Editing a nanobody against an actinomycete carrier domain

A glutamate on a helix of the target was the most distinctive residue of the site, the point where the starting nanobody's CDR2 loop gathered its hydrogen bonds. The target was a carrier domain-containing protein from Actinomycetes, possibly a single domain of it. Nothing here was measured: the structures were predicted, and every statement about binding was inferred from them.

Target sequence: MEHTTPDADTADLYGRAVATIADSLAKAMQVDAVTITENSRLFDELGLDSTTVLGLLMTIEEELGMEFDTDDLEQHHFETVGSLAALVREQAGEQAGA

Starting nanobody: QVQLQESGGGLVQAGGSLRLSCAASGNSFSTLFFGWYRQAPGKEREFVAAISTRGRTLYADSVKGRFTISRDNAKNTVYLQMNSLKPEDTAVYYCASLLVGYWGQGTQVTVSS

Residues were numbered sequentially along each chain, not by an antibody scheme. At the start, the binder's CDR2 residues S52, T53 and R54 hydrogen-bonded to that glutamate, E62, while R56 formed salt bridges with target E61 and E67. F33 in CDR1 lay against target M58, T59 and E62, and A50 in CDR2 also met M58. In CDR3, L98, L99 and V100 covered a neighbouring uncharged patch. From the framework, Y37 and W103 touched target T51, and F47 touched target L54.

The first round, A96F in CDR3, sharply decreased predicted affinity. The alanine had only grazed target T51, and the variant could not be placed reliably on the target. A bulky ring may have had no room at the base of the loop.

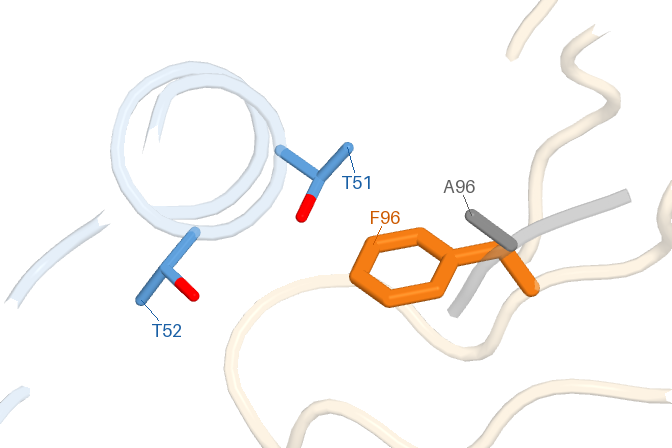
A96F beside target T51 and T52, with the old side chain gray, the new one orange and target residues blue, as in all close-ups. These views use one predicted model apiece and draw its polar contacts as dashes; the text counts only contacts that most of the models share.

With R54D in CDR2, predicted affinity decreased. The arginine had rested against target E62 and hydrogen-bonded to its backbone. The variant had no dependable binding geometry, plausibly because aspartate brought a negative charge close to the glutamate.

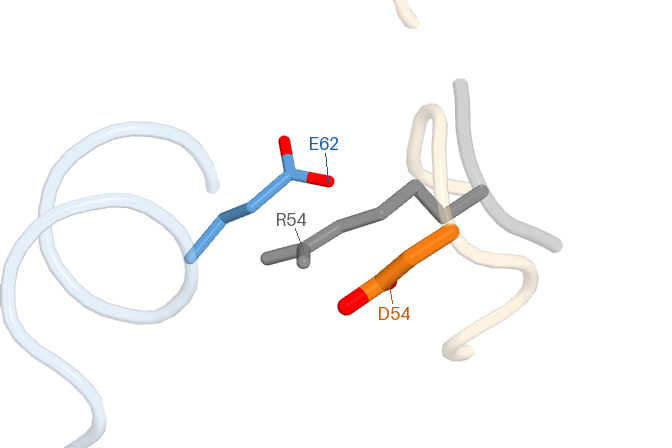
R54D beside target E62.

L98F in CDR3 brought a large decrease in predicted affinity. Leucine had fitted against target T51, L54 and G55, whereas phenylalanine yielded no convincing complex. Both are hydrophobic, so size or shape was the likelier problem.

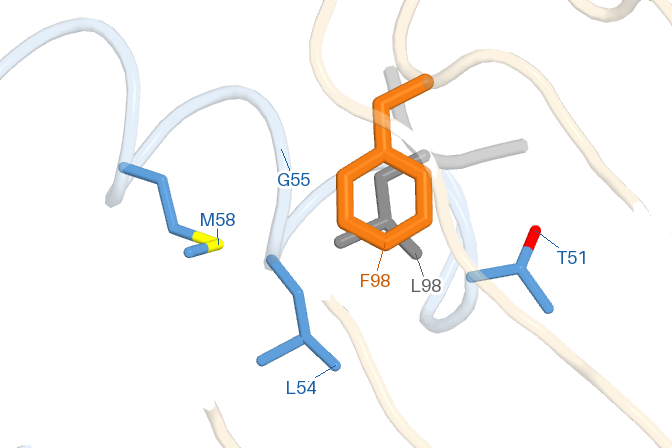
L98F with target T51, L54, G55 and M58.

S97N in CDR3 also decreased predicted affinity. The serine had made no consistent contact with the target, and the variant's placement was uncertain, so the contacts did not explain the loss.

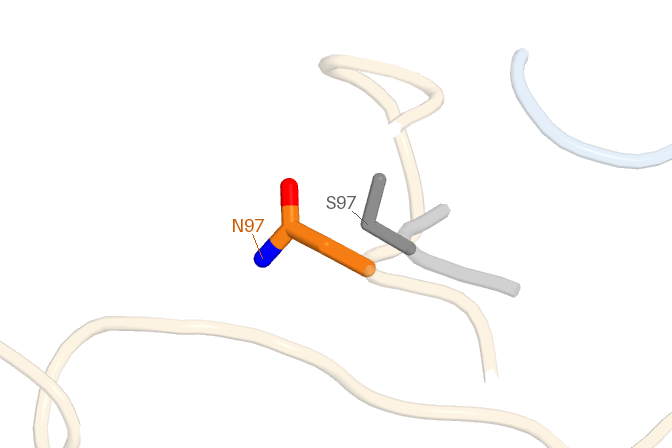
S97N, with no target residue near enough to draw.

The next round, L99F in CDR3, decreased predicted affinity. Leucine had nestled against target A28, G55 and L56, with a hydrogen bond joining its backbone to that of target T51. The variant did not settle into a clear position, suggesting that a rigid ring suited this surface less well.

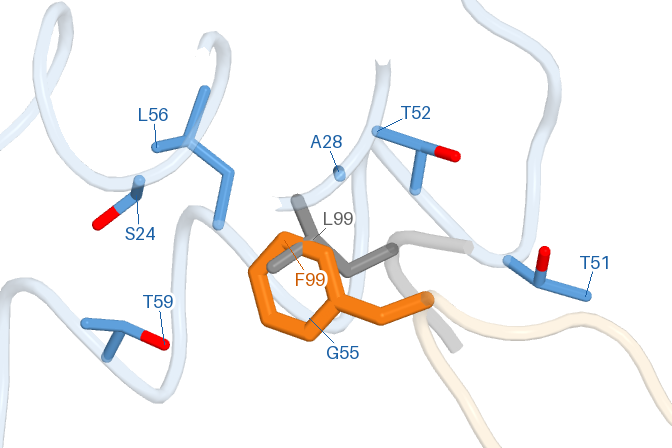
L99F with target S24, A28, T51, T52, G55, L56 and T59.

After L98A, predicted affinity decreased steeply. No reliable complex emerged, and alanine was probably too short to replace leucine against target T51, L54 and G55. Shrinking this side chain had thus proved costly, as had enlarging it.

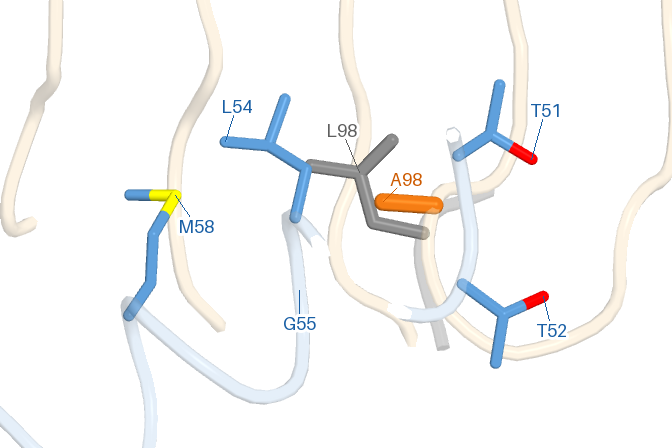
L98A with target T51, T52, L54, G55 and M58.

V100Q in CDR3 increased predicted affinity, and the variant replaced the starting design as the current lead. Valine had touched target A28, while glutamine held no lasting contact in this model. Binder R56 also lost its packing and salt bridge with target E67. These losses did not account for the gain, although a polar side chain may have been more comfortable at the rim of the interface.

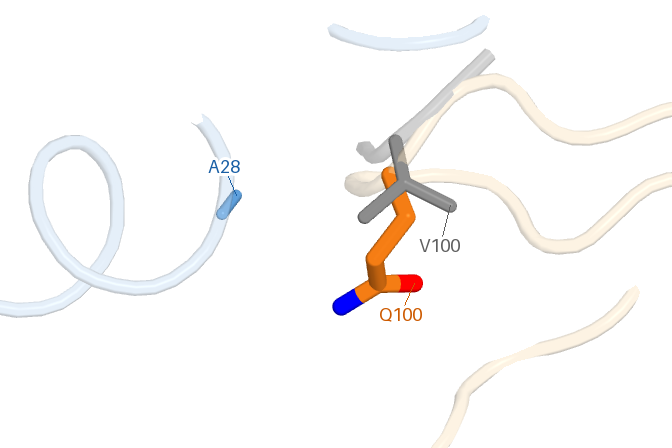
V100Q beside target A28.

Made on that new lead, L99I greatly decreased predicted affinity. Leucine had been lying against target S24, A28, G55 and L56, and its isomer gave no trustworthy arrangement. Isoleucine branches closer to the backbone, which may have spoiled the fit despite the equal size.

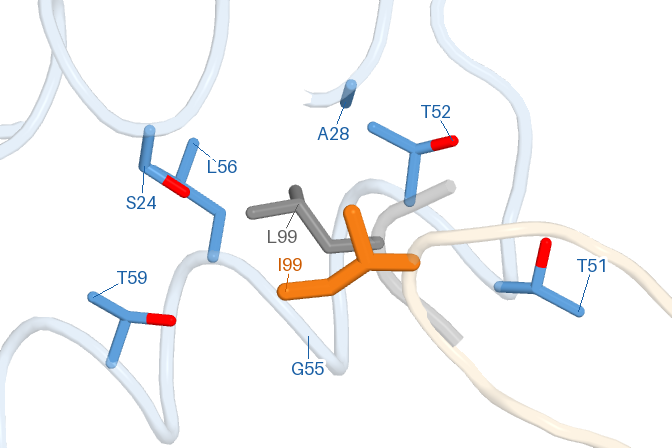
L99I with target S24, A28, T51, T52, G55, L56 and T59.

The CDR2 pair S52M+T53I produced a large decrease in predicted affinity. Both original residues had hydrogen-bonded to target E62, with S52 also packing against it, and the variant could not be positioned with confidence. Replacing hydroxyls with hydrophobic groups beside a carboxylate was a likely cause, but neither edit could be blamed separately.

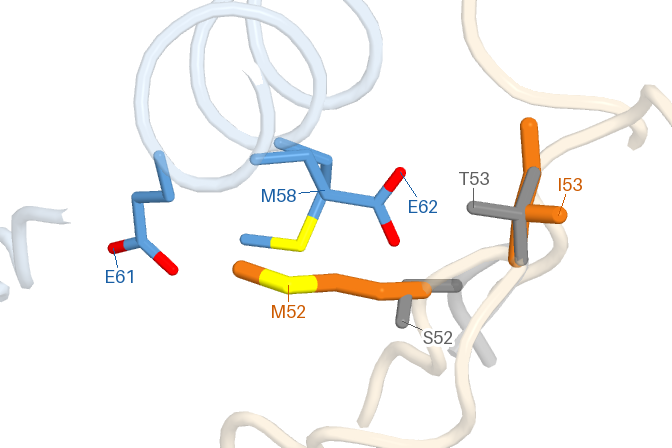
S52M+T53I with target M58, E61 and E62.

With L98Y, predicted affinity decreased sharply. In the current lead, leucine contacted target L54 and G55, while the tyrosine variant lacked a well-defined binding mode. Together with phenylalanine and alanine, this pointed to a space closely matched to leucine.

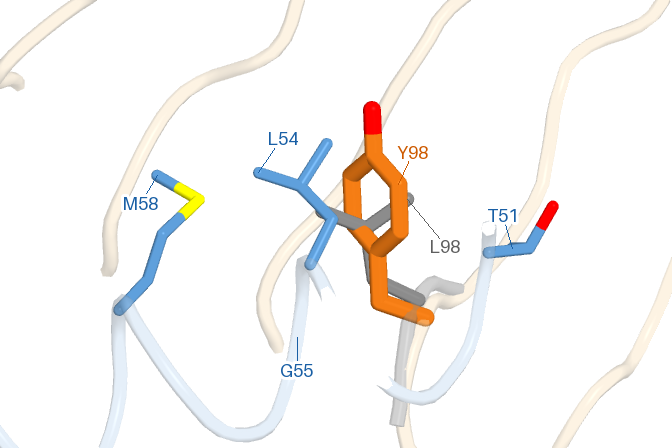
L98Y laid onto the earlier design's pose, with target T51, L54, G55 and M58.

The following round, L99N, decreased predicted affinity. Where leucine had covered target S24, A28, G55 and L56, asparagine only brushed target T59, although binder R56 came back into contact with target E67. A shorter, polar side chain was probably a poor match for this largely nonpolar patch.

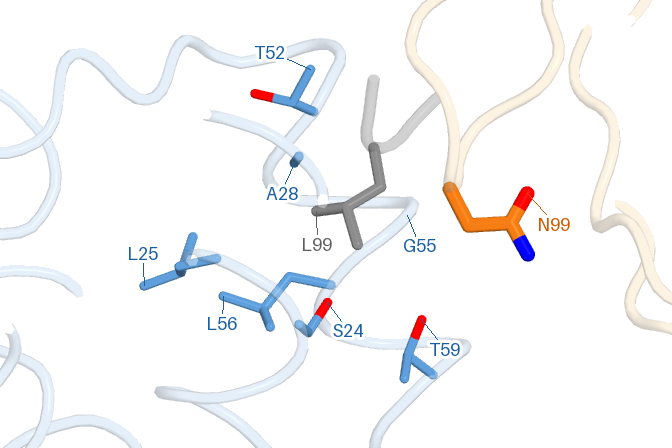
L99N with target S24, L25, A28, T52, G55, L56 and T59.

T53L+L98H, spanning CDR2 and CDR3, caused a steep decrease in predicted affinity. It removed both the threonine that hydrogen-bonded to target E62 and the leucine that sat on target L54 and G55, leaving the complex unresolved. The earlier results at binder position 98 made histidine a suspect, though this round did not isolate it.

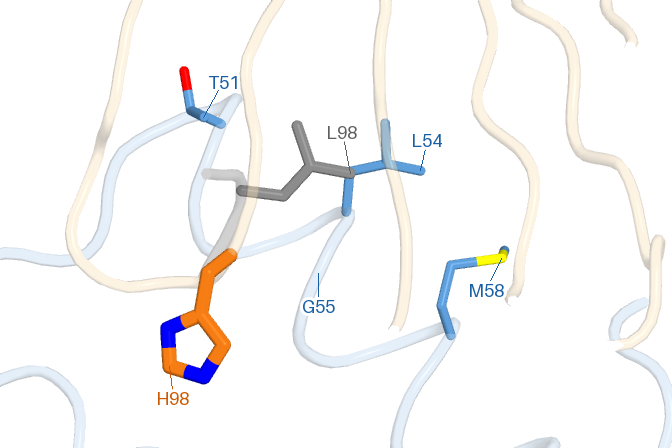
L98H with target T51, L54, G55 and M58.

S52Y in CDR2 greatly increased predicted affinity and joined V100Q in the current lead. Serine had touched and hydrogen-bonded to target E62 alone. Tyrosine gave up that hydrogen bond but still packed there, while also lying against target M58 and hydrogen-bonding to target E61. Elsewhere, binder R56 regained its packing and salt bridge with target E67, and binder L98 traded target G55 for M58. Tyrosine seemed to suit this mixed surface by offering a ring to the methionine and a hydroxyl to a glutamate.

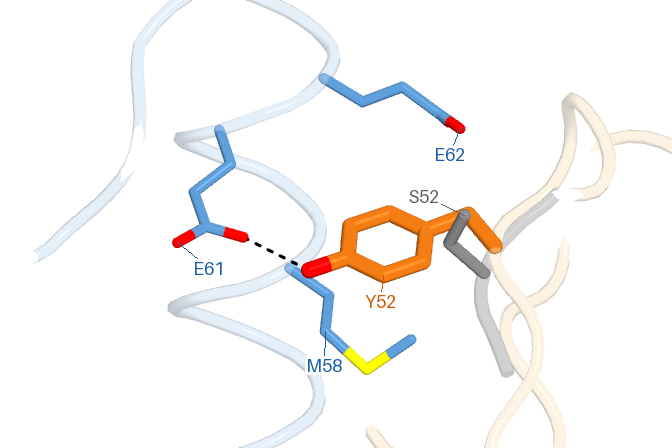
S52Y with target M58, E61 and E62.

With F33H+T53S, in CDR1 and CDR2, predicted affinity increased again, and both edits were carried into the current lead. Histidine preserved the phenylalanine's packing on target M58, T59 and E62 and added hydrogen bonds to the side chain and backbone of T59. Serine kept the threonine's hydrogen bonds to target E62. Binder Y52 also came to rest against target E61, and binder R54 gained a hydrogen bond to the backbone of target E62. The polar ring offered an appealing explanation, but the gain belonged to the pair.

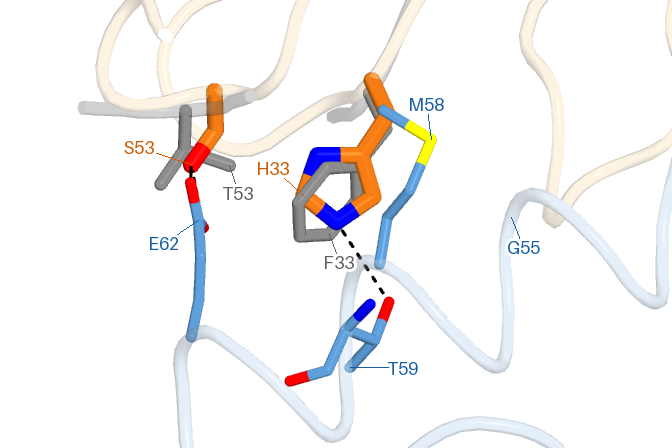
F33H+T53S with target G55, M58, T59 and E62.

Y52N led to a large decrease in predicted affinity. Asparagine still touched target M58 but lost the tyrosine's packing on E61 and E62 and its hydrogen bond to E61. Binder A50 left target M58, and binder R54 and R56 lost their salt bridges to target E62 and E61, respectively. A new hydrogen bond from binder Y37 to target T51 and renewed contact between binder L98 and target G55 evidently did not compensate. The tyrosine appeared to help seat the whole of CDR2.

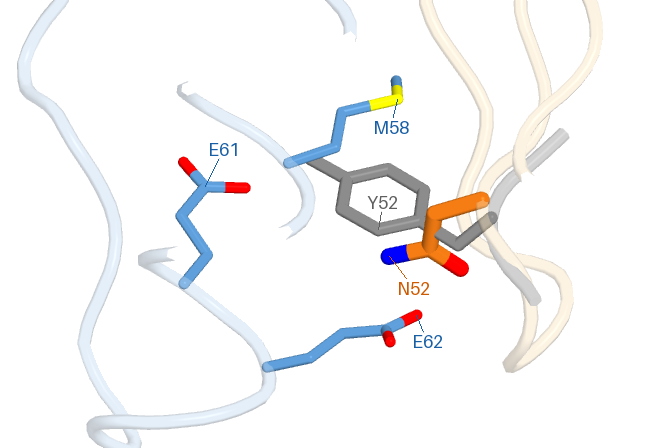
Y52N with target M58, E61 and E62.

R56N in CDR2 left predicted affinity about the same and was not kept. Arginine had formed salt bridges with target E61 and E67, whereas asparagine made no persistent contact. Such bridges may contribute little when water competes for the charges.

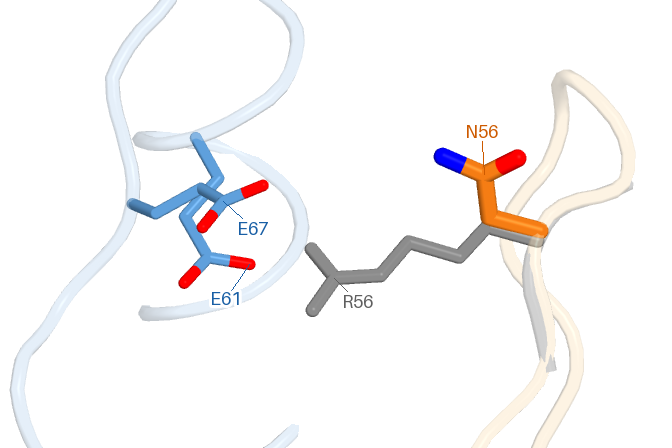
R56N with target E61 and E67.

After R56S, predicted affinity was again essentially unchanged, and the current lead retained its arginine. Serine gave up the same salt bridges without forming a stable replacement, supporting the inference that they were dispensable.

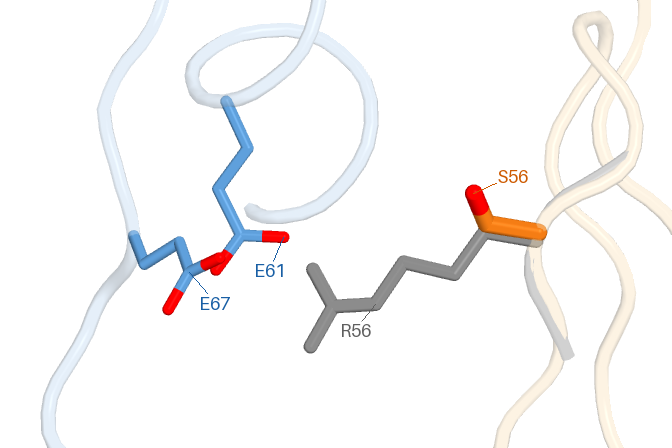
R56S with target E61 and E67.

The best design overall carried F33H+S52Y+T53S+V100Q. Its predicted affinity was far above that of the start, and its interface was modelled with confidence.

Final nanobody: QVQLQESGGGLVQAGGSLRLSCAASGNSFSTLHFGWYRQAPGKEREFVAAIYSRGRTLYADSVKGRFTISRDNAKNTVYLQMNSLKPEDTAVYYCASLLQGYWGQGTQVTVSS

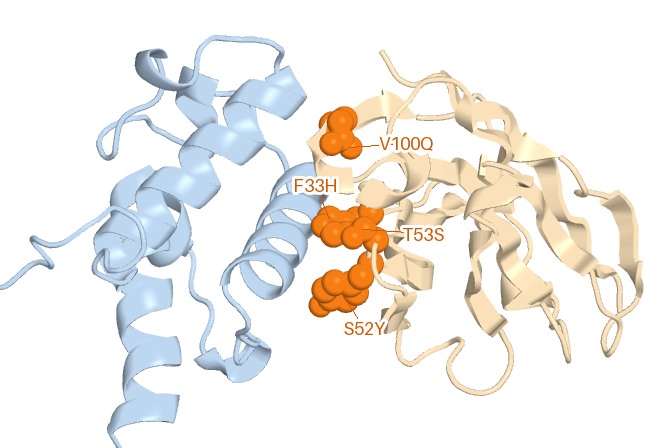
The whole final complex, with the target pale blue, the binder pale orange and side chains that differ from the start as orange spheres.

For this target, the predictions favored closely fitted leucines in CDR3: L98 against target L54 and M58, and L99 against target S24, A28, G55 and L56. In CDR2 they favored tyrosine at 52, spanning target M58, E61 and E62, with a small hydroxyl residue at 53 and arginine at 54 addressing E62. Histidine at binder position 33, bonded to target T59, was favored in combination with S53. Glutamine was preferred to valine at 100 and touched target A28 in the final model, while binder position 56 tolerated small neutral polar residues. The changes to avoid, by these predictions, were replacing either CDR3 leucine, adding bulk at 96, putting asparagine at 52 or 97, making 52 and 53 both nonpolar, and placing an acid at 54 beside the target's E62.